Substitutions in a minibinder against a MarR family regulator

The binder covers a mostly helical surface on a MarR family transcriptional regulator from Micrococcaceae: a hydrophobic strip rich in methionine, with charged residues at either end. The binder is a helical miniprotein of 65 residues.

Target sequence: MAENEQTISPAGRMHPASVHLRRILVLNDVMEYRMRMHLKTNDTDFQAMQQLMQLGPLTPSKLAGALHLTTAAITSVIDRLEKAGHAERVPHPTDRRGVLVKPTDSSVREAMAQLMPMILKTDSLVREMDDKEQQAVTRYLQGAADAVQERIDAMAQEFDGQSGDASGPATASSPNKTVRKEDK

Starting binder: PSEDERRLYEEFIELFKILHEKYERGEPISDPAWHRLMLAWMFILRGDIKSPRKYVRELRRLLES

Computed backbone of the complex, before any changes:
């Protein structure tokens, strides 16, 4: 094998944990794409389902906020999801005029069945470690998640601000920031 | 407190494995069992141990019937 120090992988000098983290992020994108194709939903409707699965029942207003959609747009999303059998409106427990949107039982069953082997396997891996190792893994993953979230927030300010300001043509970004993101 | 949390999580994972094994064998699993699993898991992911205790108990009952 060529141990010329940088031929192990494009990240040959990076810590192996960083390499695996990058791989997990890419694999998650592939998994979500396959799920979206299976559910026959557009990207917006799929994102709505992800919010409902992660956060549980939400008001239409909270769901719209999570997706950065207008009230009219979220109503259309919920209508399509109901028609497809993926989500349903139920009465709000404390607001007689309100509703919550939740995933249907069939959608819960399907999502859990698809994810169960991965959830069980990944959790057991860390559970087999001693307490010190578990704390280290937890600390690393929390820090990695925070770093990804920070990048997402920064991109929202840089990209959506340009597009939303109507003065940001597709070509007029600062080369410095764009080059850094796309350097690899 | 952490002992109670550990025991609840271990019970949840046991039931999760049982449900997964039933699913793999093609055995019927009721919609309430799937629902209790999902509810318990959502709370456990957020670190809320008290709320899912009733769901874990109900899940065990549903899977043992």
């Amino acid at each position: 094998m060529a141990e010329n120090e940088q031929t192990i992988s494009p990240a040959g000098r990076m810590h192996p944990a960083s390499v695996h983290l990058r791989r997990i992020l890419v694999l998650n994108d592939v998994m979500e794409y396959r799920m979206r194709m299976h559910l026959k939903t557009n990207d917006t409707d799929f994102q709505a389902m992800q919010q409902l699965m992660q956060l549980g029942p939400l008001t239409p207003s909270k769901l719209a906020g999570a997706l950065h959609l207008t009230t009219a747009a979220i109503t259309s999303v919920i209508d399509r999801l109901e028609k497809a059998g993926h989500a349903e409106r139920v009465p709000h427990p404390t607001d007689r005029r309100g509703v919550l949107v939740k995933p249907t039982d069939s959608s819960v069953r399907e999502a859990m069945a698809q994810l169960m082997p991965m959830i069980l396997k990944t959790d057991s891996l860390v559970r087999e470690m001693d307490d010190k190792e578990q704390q280290a893994v937890t600390r690393y993953l929390q820090g990695a998640a925070d770093a990804v979230q920070e990048r997402i927030d920064a991109m929202a300010q840089e990209f959506d601000g340009q597009s939303g300001d109507a003065s940001g043509p597709a070509t007029a970004s600062s080369p410095n920031k764009t080059v850094r993101k796309e350097d690899k | 407190p952490s002992e109670d949390e550990r025991r609840l999580y271990e019970e949840f994972i046991e039931l999760f494995k049982i449900l997964h094994e039933k699913y793999e064998r093609g055995e019927p699993i009721s919609d309430p069992a799937w629902h209790r699993l999902m509810l318990a898991w959502m709370f456990i992911l957020r670190g809320d141990i008290k709320s899912p205790r009733k769901y874990v108990r109900e899940l065990r009952r549903l899977l043992e019937s």

All structures and effects on binding here are computed, not measured, and reflect a prediction model's assessment of the interface.

At the start, binder helix 1 lays F16, K17, L19, H20 and Y23 along the target between M112 and L120. Binder helix 2 gathers W34, L37, M38 and W41 around target M112, and its R46 hydrogen-bonds to the backbone of target Q54. Each step makes one substitution in the best design so far and is judged against that design.

Step 1 is M38F in binder helix 2, and it is predicted to be harmless. The ring meets target M53, V108 and M112 just as methionine does, although binder K17 loses touch with target L120. There seems to be room for an aromatic group but no reward for it, so M38 stays.

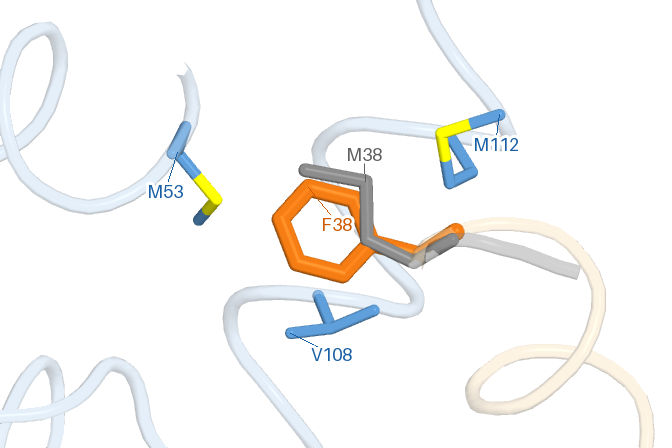
Binder M38F with target M53, V108 and M112, showing the old side chain in gray, the new one in orange and target residues in blue. Here and below, any dashes link polar atoms that lie close in one sampled model; the text follows the consensus of the predictions, so the two can differ.

Step 2, F16Y in helix 1, has a negative predicted effect. Phenylalanine sits among target M112, M116, I119 and L120, whereas the tyrosine variant cannot be placed reliably on the target. A plausible reason is the cost of burying a hydroxyl among nonpolar side chains. The substitution is dropped.

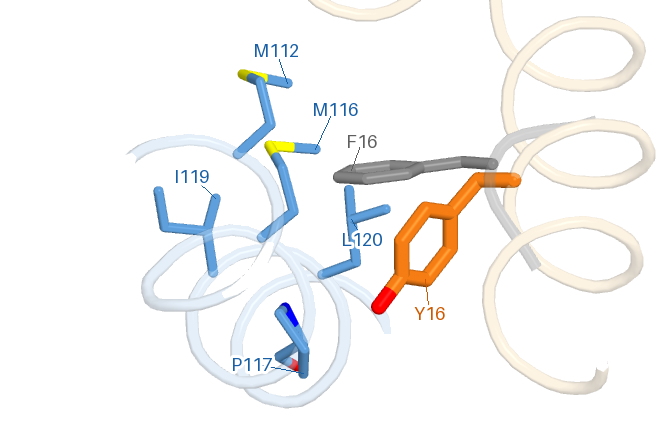
Binder F16Y with target M112, M116, I119 and L120.

Step 3 makes L19F, also in helix 1, and predicted binding is essentially unchanged. Either side chain rests against target M116, so the larger ring finds no new partner, while the contact between binder K17 and target L120 disappears. Leucine stays.

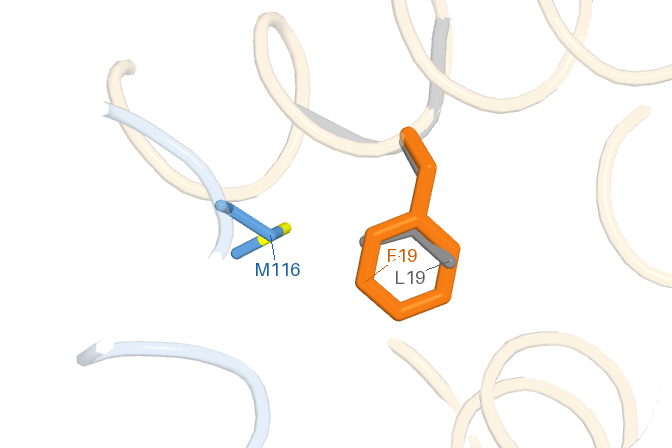
Binder L19F beside target M116, with the old binder overlaid on the new pose.

Step 4 is M42I in helix 2, with a neutral predicted effect. Methionine only grazes target M53, while isoleucine settles against target M53, Q54 and L55. The added contact brings no evident advantage, and it is not kept.

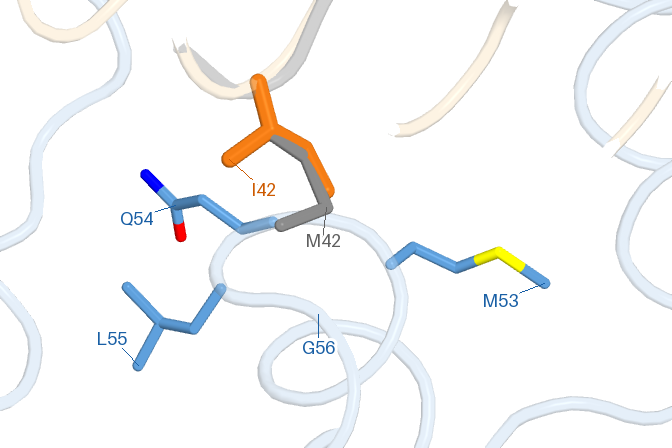
Binder M42I near target M53, Q54, L55 and G56, with the old binder overlaid on the new pose.

Step 5 tries M42R, which is predicted to be harmless. In place of methionine's glancing contact, arginine hydrogen-bonds to the backbone of target M53 and lies along target Q54, L55 and G56. Such different side chains faring alike suggests a tolerant position. The starting binder remains the best design so far.

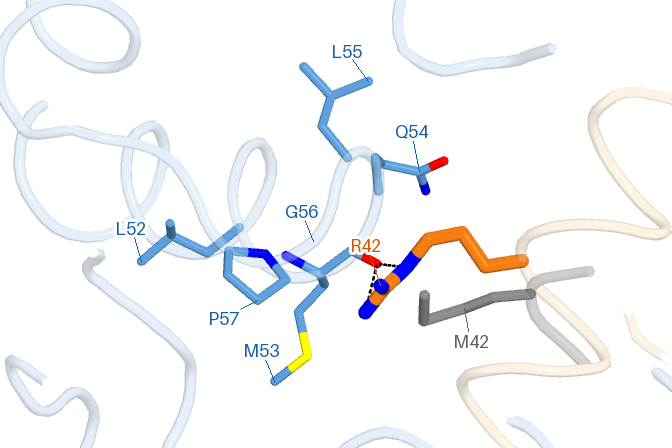
Binder M42R with the target stretch from L52 to P57.

Step 6, W34I in helix 2, leaves the design less likely to bind, by the model. Tryptophan spans target R109, M112, A113 and M116, but with isoleucine no dependable arrangement of the complex emerges. A small branched side chain probably cannot cover what the broad indole ring covers. W34 stays.

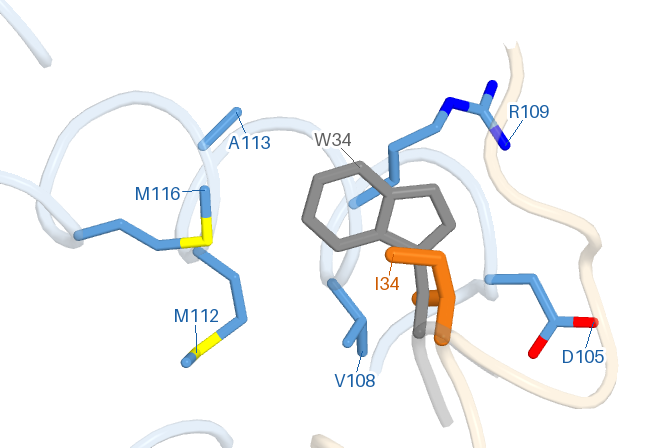
Binder W34I overlaid on the earlier design's pose, near target R109, M112, A113 and M116.

Step 7 is P52A in helix 3, and it is predicted to be helpful. Neither residue makes a lasting contact with the target, so the contacts do not explain this. Alanine supplies the backbone NH that proline lacks and favors helices, so the benefit may come through the binder's own fold. P52A is carried forward.

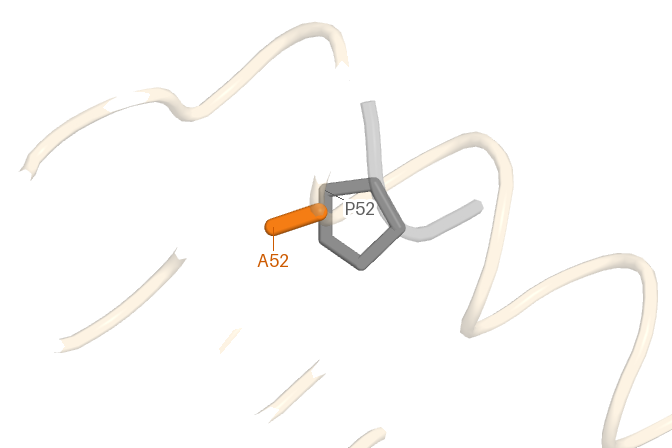
Binder P52A, with no target residue near enough to be drawn.

Step 8 makes D31G in helix 2, and the predicted effect is positive. Aspartate forms a salt bridge with target R109 but also sits near the like charge of target D105. Glycine gives up the bridge and only brushes D105. Elsewhere, binder H35 comes against target D105, and binder E10 gains a salt bridge with target R127. Relief of charge repulsion may outweigh the lost pairing. D31G joins P52A in the best design so far.

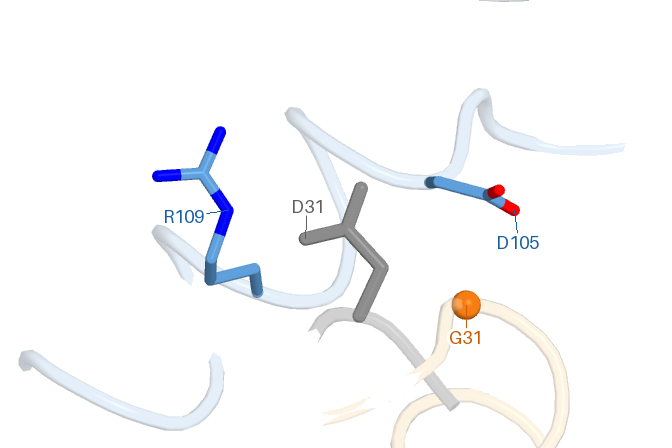
Binder D31G with target D105 and R109.

Step 9, K17T in helix 1, is predicted to be harmful. Lysine leans on target L120, presumably through the hydrocarbon part of its side chain, while the shorter threonine hardly reaches it. The bridge from binder E10 to target R127 also goes. Both losses could contribute, as could threonine's poorer fit to a helix. K17 stays.

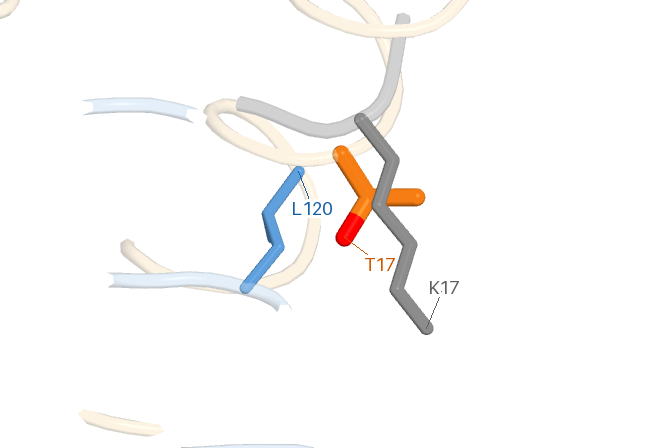
Binder K17T beside target L120.

Step 10 is E10M in helix 1, with a strongly negative predicted effect. Glutamate pairs with target R127, whereas methionine finds no consistent partner, and binder I13 loses its contact with target D123. Removing the charge may loosen this end of the helix on the target, beyond the cost of the bridge alone. E10 is retained.

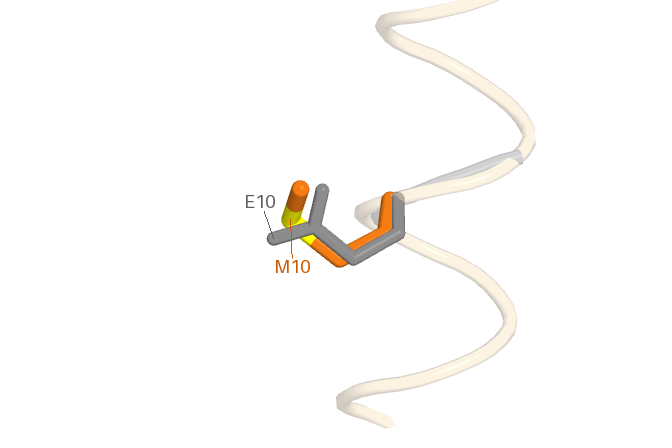
Binder E10M, with the old binder overlaid on the new pose and no target residue close enough to draw.

Step 11 makes F16M in helix 1, and by the model the design is far more likely to bind. Methionine touches target M116, I119 and L120, as phenylalanine does just before the change, and binder L37 now reaches target M116. A flexible nonpolar chain may fit the strip better than a rigid ring, with or without tyrosine's hydroxyl. The bridge between binder E10 and target R127 is lost, so that pairing is apparently not essential in itself. F16M is carried forward.

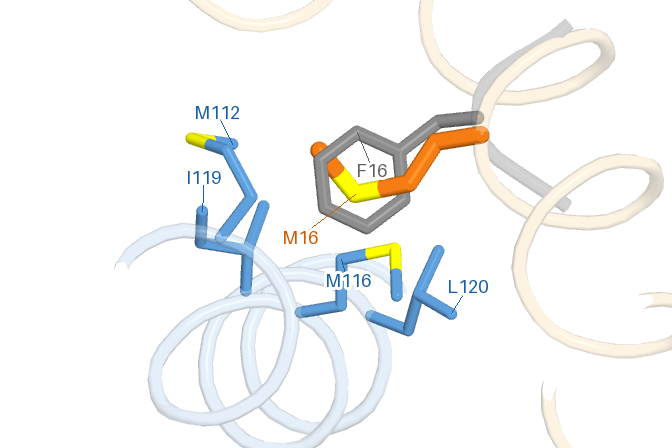
Binder F16M with target M112, M116, I119 and L120.

Step 12, W34N in helix 2, is predicted to be very harmful. Asparagine keeps tryptophan's contact with target R109 but not those with target M112 and M116, and binder L19 and H20 also come away from M116. Together with the isoleucine result, this suggests that the position needs a large hydrophobic surface, which may also help seat helix 1. Tryptophan stays.

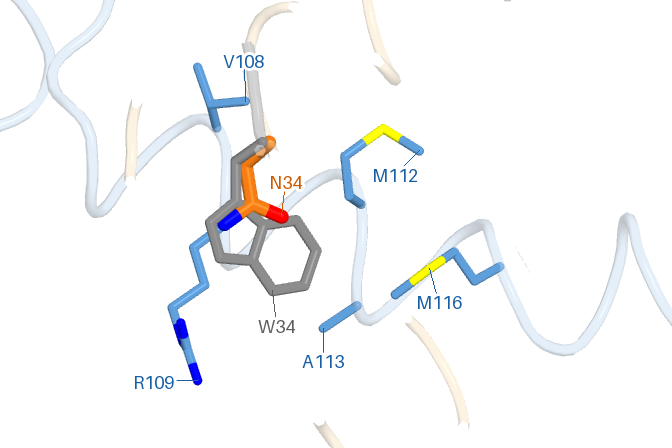
Binder W34N with target V108, R109, M112, A113 and M116.

Step 13 is W41M in helix 2, and it makes little predicted difference. Tryptophan touches target M112, L115 and I119, while methionine retains only M112. The extra reach of this tryptophan seems dispensable, but with no gain the substitution is not adopted.

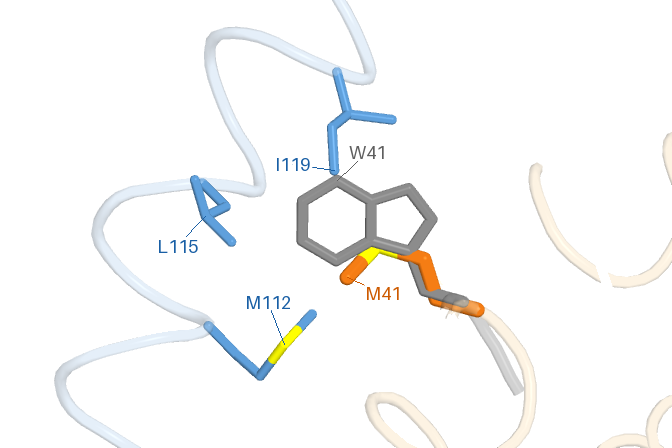
Binder W41M with target M112, L115 and I119.

Step 14 tries L39F in helix 2, and the predicted effect is neutral. Leucine just skims target G56, while phenylalanine lies against target G56 and P57. As at binder position 42, more contact around this target loop seems to count for little. L39 stays.

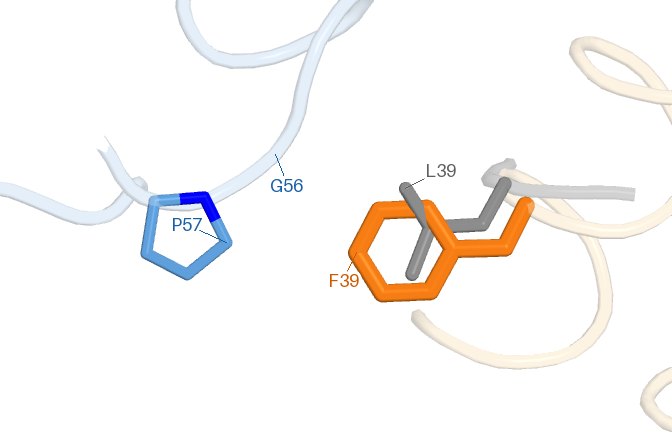
Binder L39F beside target G56 and P57.

Step 15, H20Y in helix 1, is predicted to be harmless. Tyrosine preserves histidine's contacts with target M116 and L120 and adds target P117. Either ring appears adequate here, and histidine is kept.

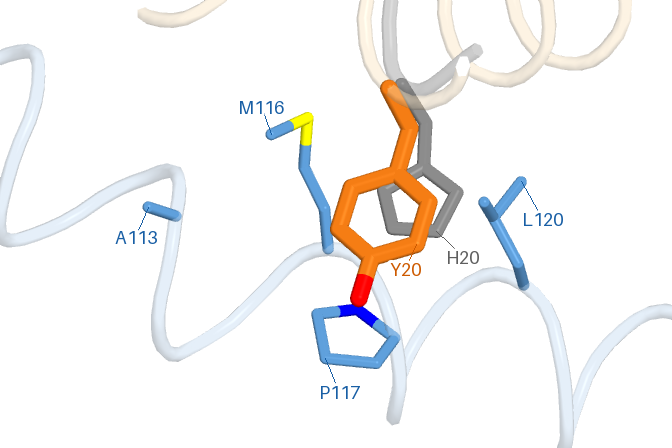
Binder H20Y with target A113, M116, P117 and L120.

The best design overall carries F16M, D31G and P52A, and is predicted to be far more likely to bind than the start.

Final binder: PSEDERRLYEEFIELMKILHEKYERGEPISGPAWHRLMLAWMFILRGDIKSARKYVRELRRLLES

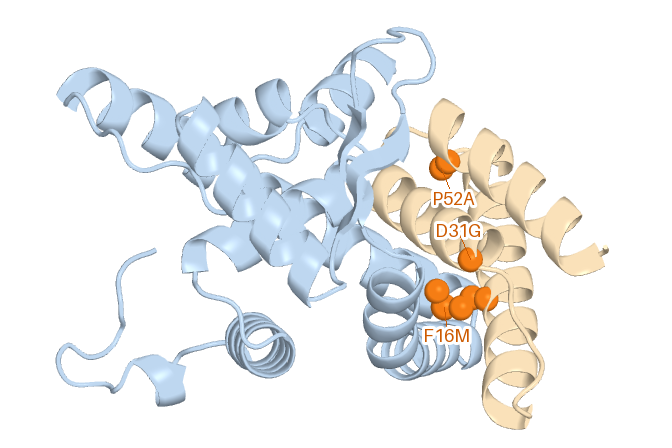
The final complex, with the target in pale blue, the binder in pale orange and the side chains that differ from the start as orange spheres.

The predictions favor a binder that covers target M112, M116, I119 and L120 with well-fitting nonpolar side chains. Binder positions 16 and 34 show the clearest preferences on this strip: flexible methionine over an aromatic ring at 16, and broad tryptophan over a smaller residue at 34. Binder I13, L19, H20, L37, M38 and W41 complete the patch, with aromatic replacements tolerated at 19, 20 and 38, and methionine at 41.

Around that core, the model prefers binder glutamate to methionine at 10, lysine to threonine at 17, glycine to aspartate at 31, and alanine to proline at 52, away from the interface. Extra contact along target M53 to P57 brings no predicted gain. The things to avoid appear to be polar groups in the middle of the hydrophobic strip, shorter side chains at binder positions 17 and 34, and a negative charge facing target D105.